# Mutational analysis of a minibinder against a Sulfurimonas YceI family protein

The target is a YceI family protein from Sulfurimonas, or possibly one domain of it. Its site consists mostly of strands and adjoining loops, with aromatic side chains set among acidic and basic ones.

Target sequence: MKKVILILLTLATIVFANECRYDAKTLHVTWEAYKTPLKIGVGGTFDNISIKAADTKSEKSFLKTSTVIIDTSSINSKNKGRDAKLVKYFFAVQGVKNITAKVVSLSDKIINIDITMNGVTKNIPMKLNTSDKIEAQGYIDLADFNMLPSLAGINKACFSKHKGKTWQDVTIKFELQTHKNCK

The binder has 71 residues and meets the site with two helices.

Starting design: SAERDAIYAWEDFREAYNRVKALVLSADGGEMSPEQRRELERRKAVMDRARGEWQEAKQPLKESQARERRQ

A model of the two together, with the target as the first chain:
């Protein structure tokens, strides 16, 4: 009985890599601006955004190495006229074409994100939730980014003094769907 | 920490604001009943207090960040 030594049964070396898989098409950036006196503000999204992570071996490494880039011309408040005014009188007046968000650290239920806007980088703490999807939410202060001229521009273009004025604090939320093996 | 205090105060404001927003949107541009107006005033009062607490909580965080920039 001759055993064929040619059983190059390299028992296929299946390498399972644990990776935090994500669907970039589920990336959403939501903003909400508030008004004074106490009127309902304006909210929206951006239609042209991207995310990249340098290390996807785990959820923690994915988060810690993530960068989000936002095209400000893609702002979407569900109103084309308002969107055009936001691009022209809020973003373009100070030459703000992109916003960048880079995760720099995690602690407890807080994610620290370096937001770069108008040539200014600020560390922004946000509330992190990863139970169903990755969600980071918090606020920015436009004064911290030297963007009060942009705020004045949009207030003049869109609002009278009788309709309230937009606050300098803006709510920001990032959302992303991941696969359940992203742990 | 100053970070945690500021973000949690913001979360309280956001929740109160969303309760005001939900009531206003449920009226859908129509006239509010007297009961809806009373409820709106109650929700606005909660929201105004939460905003004040949030604006106060921001001060320690801004001062901590300013010290870091000077170093």
């Amino acid at each position: 009985m001759k055993k064929v030594i040619l059983i190059l049964l390299t028992l296929a070396t299946i390498v399972f890599a644990n990776e935090c898989r994500y669907d970039a098409k589920t990336l959403h950036v939501t903003w909400e601006a508030y008004k004074t006196p106490l009127k309902i503000g304006v909210g929206g999204t951006f239609d042209n955004i991207s995310i990249k992570a340098a290390d996807t071996k785990s959820e923690k490494s994915f988060l810690k190495t993530s960068t989000v880039i936002i095209d400000t011309s893609s702002i979407n408040s569900k109103n084309k006229g308002r969107d055009a005014k936001l691009v022209k009188y809020f973003f373009a007046v100070q030459g703000v074409k992109n916003i960048t968000a880079k995760v720099v650290s995690l602690s407890d239920k807080i994610i620290n994100i370096d937001i770069t806007m108008n040539g200014v980088t600020k560390n922004i703490p946000m509330k992190l939730n990863t139970s169903d999807k990755i969600e980071a939410q918090g606020y920015i202060d436009l004064a911290d980014f030297n963007m009060l001229p942009s705020l004045a521009g949009i207030n003049k273009a869109c609002f009278s003094k009788h309709k309230g004025k937009t606050w300098q604090d803006v709510t920001i939320k990032f959302e992303l769907q991941t696969h359940k093996n992203c742990k | 920490s100053a970070e945690r205090d500021a973000i949690y105060a913001w979360e309280d404001f956001r929740e109160a604001y969303n309760r005001v927003k939900a009531l206003v949107l449920s009226a859908d541009g129509g006239e509010m009943s007297p009961e809806q107006r009373r409820e709106l005033e109650r929700r606005k009062a909660v929201m105004d207090r939460a905003r004040g607490e949030w604006q106060e909580a921001k001060q320690p965080l801004k001062e901590s960040q300013a010290r870091e920039r000077r170093q």

Nothing here is measured in a laboratory: all structures are predicted, and each effect is judged by a computed score. Every variant is built on, and compared with, the incumbent, the best design so far. Mutations always refer to the binder.

## 1. W10->D

W10->D is predicted to impair binding. In helix 1, the tryptophan lies against target Q137, G138, Y139 and T171 and hydrogen-bonds to T171. Aspartate keeps only the Y139 contact, probably because a short, charged side chain cannot cover this strand surface as a ring does. The starting design remains the incumbent.

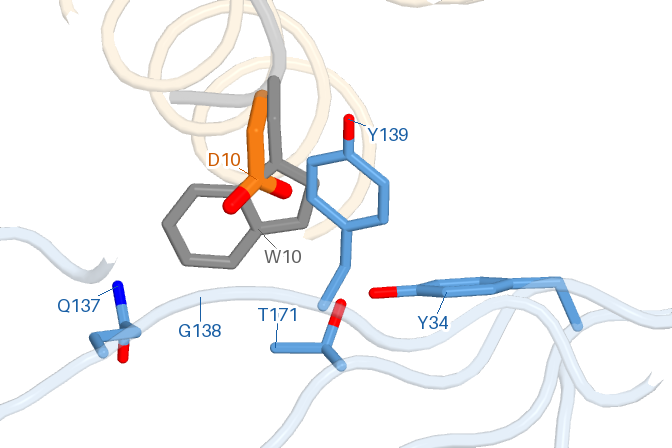
W10->D, with the old side chain in gray, the new one in orange, and target Y34, Q137, G138, Y139 and T171 in blue. Dashes in these pictures mark polar contacts in a single prediction; the text goes by what most predictions agree on, which may be fewer bonds.

## 2. E3->H + Y17->T

With E3->H + Y17->T, predicted affinity is far lower, and the pair is dropped. In the incumbent, binder E3 touches target P125, while binder Y17 rests on target E32 and Y34 and hydrogen-bonds to E32 and the G41 backbone. The variant cannot be placed reliably on the target. Threonine is probably too short to replace tyrosine, although the two mutations are not separated.

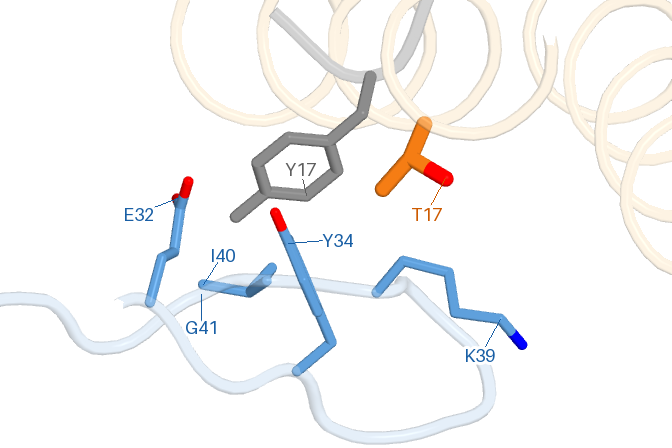
Y17->T beside target E32, Y34 and G41.

## 3. E3->M + K44->R

E3->M + K44->R is predicted to improve binding. Near the start of helix 1, methionine keeps the contact with target P125 and adds N112. In helix 2, arginine loses the lysine's contact with target L38. Elsewhere, binder R4 and Y8 reach target I110 and K127, respectively, and binder R14 forms a salt bridge with target E32. Neither mutation can be credited alone, and both are carried forward.

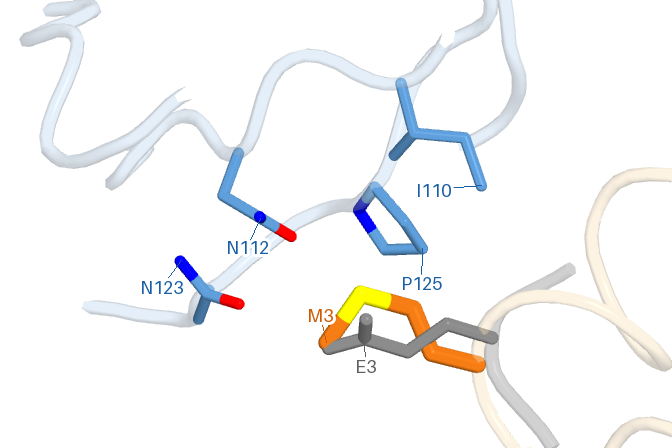
E3->M near target I110, N112 and P125.

## 4. I7->W + E11->Y + D48->Q

The variant I7->W + E11->Y + D48->Q is far inferior by the score and is discarded. Binder position 7 trades target I110 and M126 for K127. The salt bridges from binder E11 to target K127 and from binder D48 to target K39 disappear: tyrosine finds no lasting partner, and glutamine touches target L38 instead. Lost charge pairing and extra bulk at position 7 may both contribute.

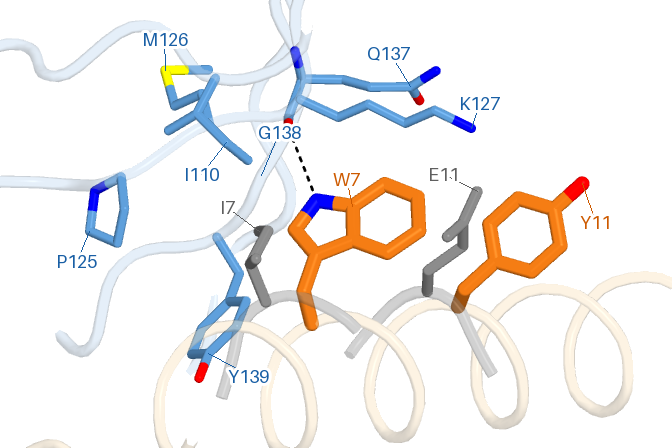
I7->W + E11->Y with target I110, M126, K127 and Q137.

## 5. Y8->R + F13->W + Y17->T

Y8->R + F13->W + Y17->T is predicted to diminish binding sharply, so the incumbent stands. The original helix 1 rings all meet the target: Y8 at target K127, F13 at target Y34 and W167, and Y17 around target E32. No dependable complex emerges for the variant. The recurrence of Y17->T in a large loss casts suspicion on it without isolating it.

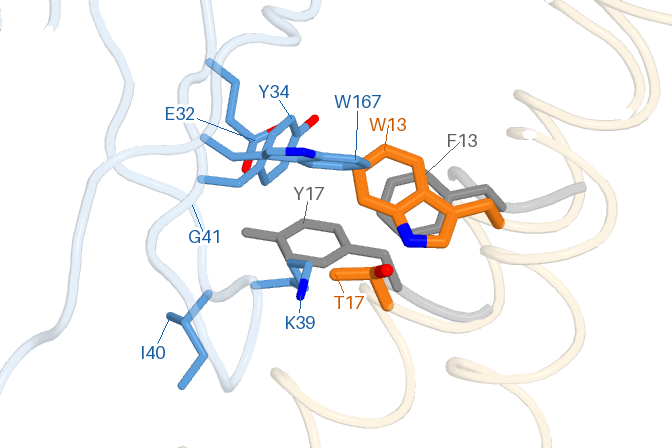
F13->W + Y17->T with target E32, Y34, G41 and W167.

## 6. D48->E + K58->L

Predicted affinity is much lower for D48->E + K58->L, and neither mutation is kept. In the incumbent, binder D48 pairs with target K39, while binder K58 lies on target Y139 and forms salt bridges with D141 and D169. The variant's placement is uncertain. Glutamate preserves the charge at position 48, so the likelier cause is leucine, which offers the acidic patch no positive charge.

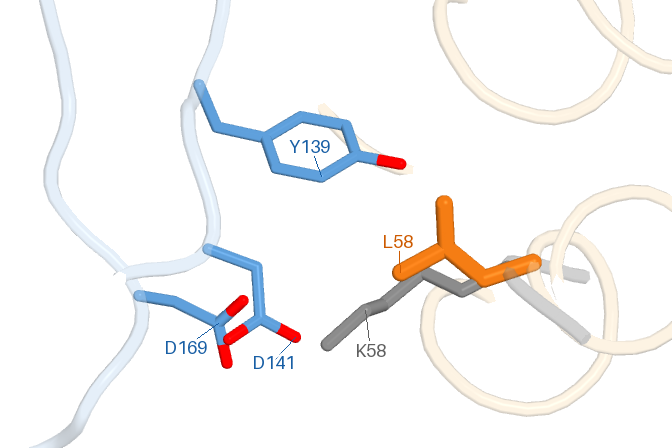
K58->L, overlaid on the incumbent's pose, with target Y139, D141 and D169.

## 7. R44->W + M47->Y + R51->W

R44->W + M47->Y + R51->W is predicted to impair binding severely and is set aside. Beforehand, binder R44 has no stable partner, M47 touches target K39, and R51 lies against target W167. Three large rings along one face of helix 2 might crowd the target's loop and strand near K39, but without a trustworthy model of the complex the cause stays open.

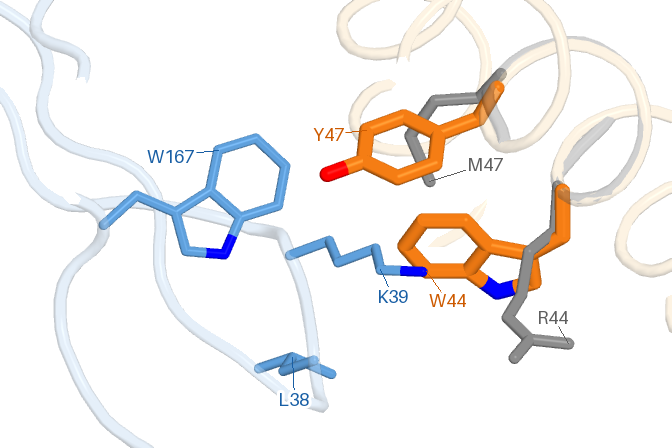
R44->W + M47->Y, overlaid on the incumbent's pose, with target L38, K39 and W167.

## 8. R51->Y

By the score, R51->Y is far inferior, leaving the incumbent in place. Tyrosine contacts target W167, just as arginine does. Elsewhere, binder I7 gains target Y139 and binder L61 loses target P125. These small shifts do not explain so large a drop.

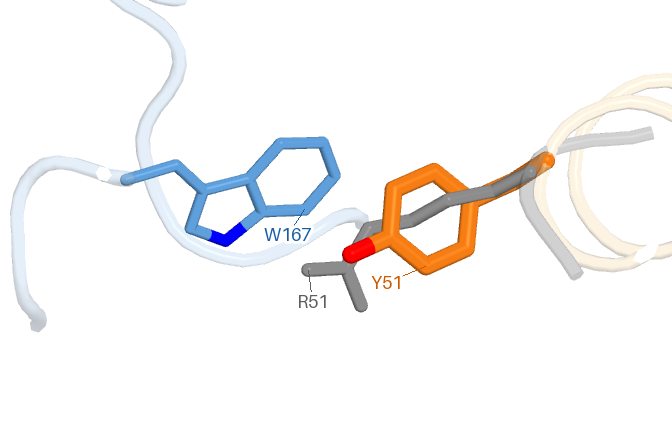
R51->Y next to target W167.

## 9. D48->Q + K58->I

D48->Q + K58->I is predicted to diminish binding greatly and is not retained. It removes the charges that pair with target K39, D141 and D169, and the new contacts cannot be assigned with confidence. Both hydrophobic replacements of binder K58 accompany large losses, which suggests that its charge matters, though position 48 changes each time too.

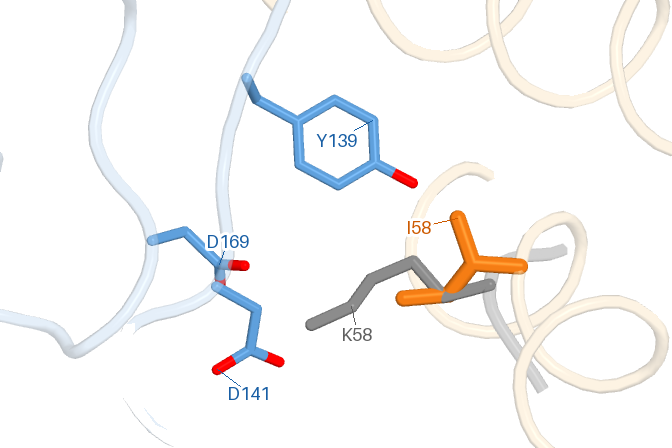
K58->I, overlaid on the incumbent's pose, with target Y139, D141 and D169.

## 10. R51->W

With R51->W, predicted affinity is higher, and this variant becomes the incumbent. Where arginine meets only target W167, tryptophan also reaches Y34, T36 and K39. Binder R44 gains a hydrogen bond to the backbone of target L38, although binder F13 loses target W167. The fused rings appear to span a patch that neither arginine nor tyrosine covers. The loss in variant 7 therefore probably stems from its other mutations or from the combination.

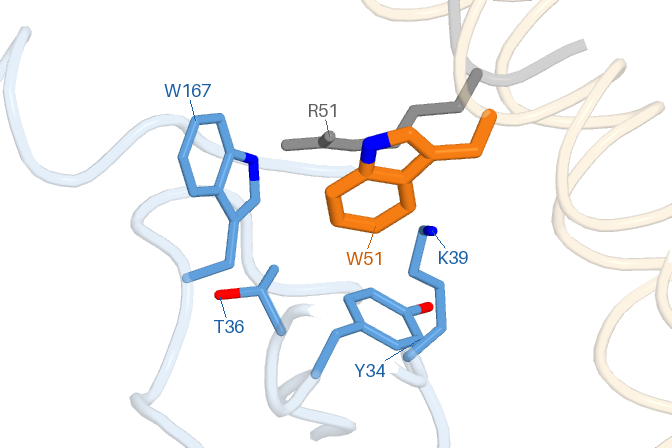
R51->W among target Y34, T36, K39 and W167.

## 11. I7->V + W10->H + W54->F

I7->V + W10->H + W54->F is predicted to boost binding, and all three mutations are adopted. Valine keeps target K127 and exchanges Y139 for I110 and P125. Histidine preserves the tryptophan's contacts, including the hydrogen bond to target T171 that aspartate loses, suggesting that a ring able to hydrogen-bond suits position 10. Phenylalanine stays on target Y139 and D169 but leaves Y34.

Binder E11 and R14 also gain hydrogen bonds to target Q137, while E11 gives up its salt bridge with target K127. Smaller side chains may let the helices settle more favorably, but their separate contributions are unknown.

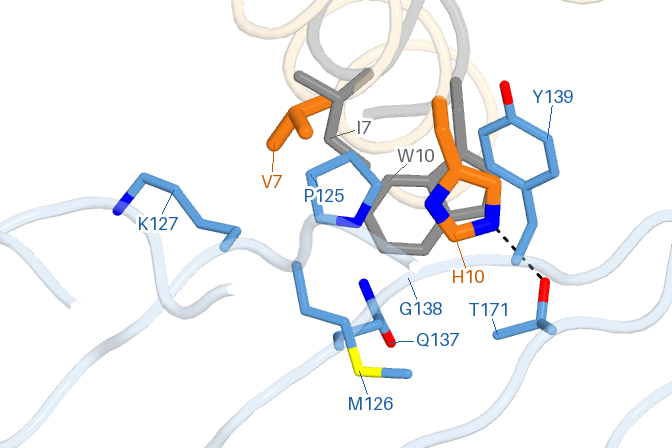
I7->V + W10->H with target P125, K127, Q137, Y139 and T171.

## 12. M3->E

The reversion M3->E leaves predicted affinity essentially unchanged, so methionine stays. Both residues touch target P125, and glutamate replaces the contact with target I110 by a hydrogen bond to N112. The position seems to accept either chemistry, which cautions against attributing the gain in variant 3 to methionine.

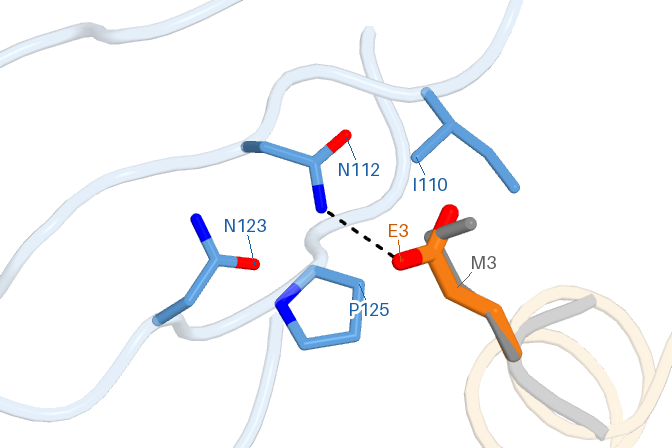
M3->E near target I110, N112 and P125.

## 13. M3->L + Y17->F + R44->V

For M3->L + Y17->F + R44->V, predicted affinity is far lower, and the incumbent holds. Binder M3 normally touches target I110 and P125, Y17 hydrogen-bonds to target E32, and R44 hydrogen-bonds to the backbone of target L38. The variant has no reliable bound arrangement. Phenylalanine lacks the hydroxyl and valine lacks arginine's polar reach, so lost hydrogen bonding is a plausible cause, though no single mutation is isolated.

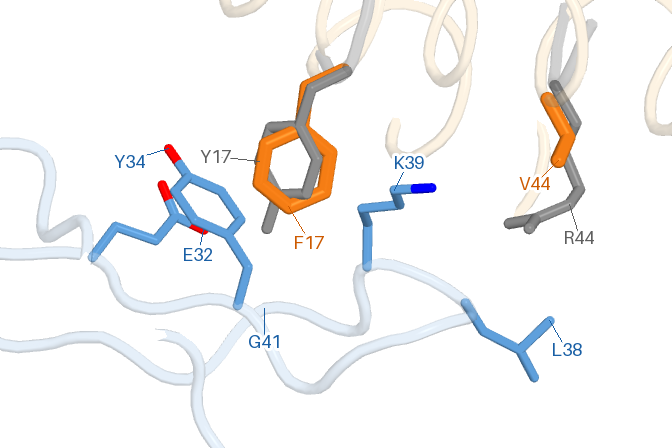
Y17->F + R44->V, overlaid on the incumbent's pose, with target E32, Y34 and L38.

## 14. D28->G

D28->G is about level with the incumbent by the score and is not adopted. Neither residue makes a persistent target contact from this binder loop, which probably explains the tolerance.

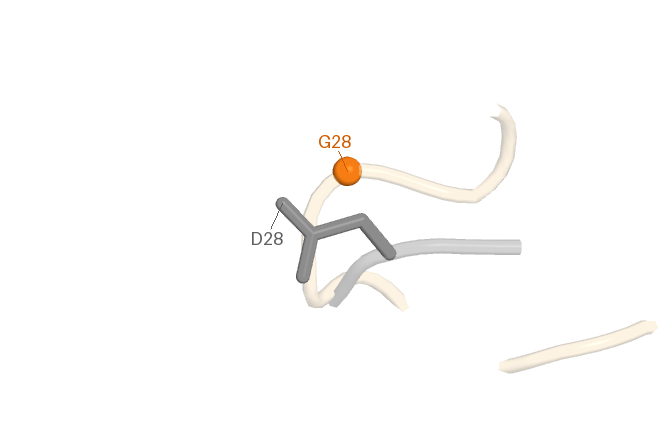
D28->G, with no target residue close enough to be drawn.

## 15. E11->F + F54->W

E11->F + F54->W has little predicted effect on binding, and the incumbent is retained. Phenylalanine still lies against target K127 but loses the hydrogen bond to Q137. Tryptophan regains target Y34, while the hydrogen bond from binder Q55 to target D169 and the salt bridge from binder K58 to target D141 are lost. Added packing may offset the missing polar contacts.

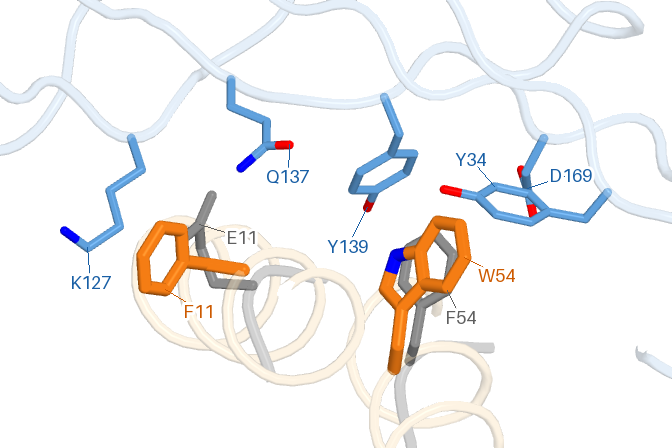
E11->F + F54->W with target Y34, K127, Q137, Y139 and D169.

## Final design and target preferences

The best design overall is variant 11, far superior to the start by the score and with a confidently predicted interface. It carries E3->M + I7->V + W10->H + K44->R + R51->W + W54->F.

Final design: SAMRDAVYAHEDFREAYNRVKALVLSADGGEMSPEQRRELERRRAVMDRAWGEFQEAKQPLKESQARERRQ

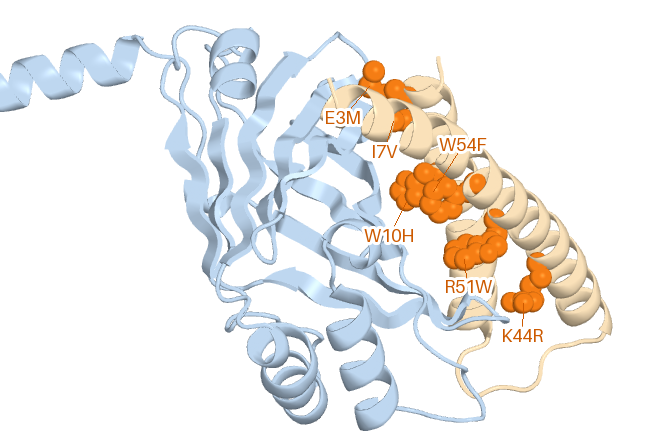
The final complex, with the target in pale blue, the binder in pale orange, and side chains that differ from the start as orange spheres.

On binder helix 1, the predictions favor a hydrogen-bonding ring at position 10, histidine or tryptophan, over target Y139 and T171. Evidence from combined mutations also points to a compact hydrophobic residue at 7 and to tyrosine at 17, which engages target E32 alongside binder R14 and K21.

On helix 2, they favor tryptophan at 51 against target Y34 and W167, the only gain traced to a single mutation, and accept phenylalanine or tryptophan at 54. Less directly, they support arginine at 44 by target L38, aspartate at 48 opposite target K39, and lysine at 58 facing target D141 and D169. Binder positions 3, 11 and 28 show some tolerance.

The predictions argue against aspartate at 10 and tyrosine at 51, and against combinations that replace binder Y17, remove the charge of D48 or K58, or place large rings at 44, 47 and 51 together.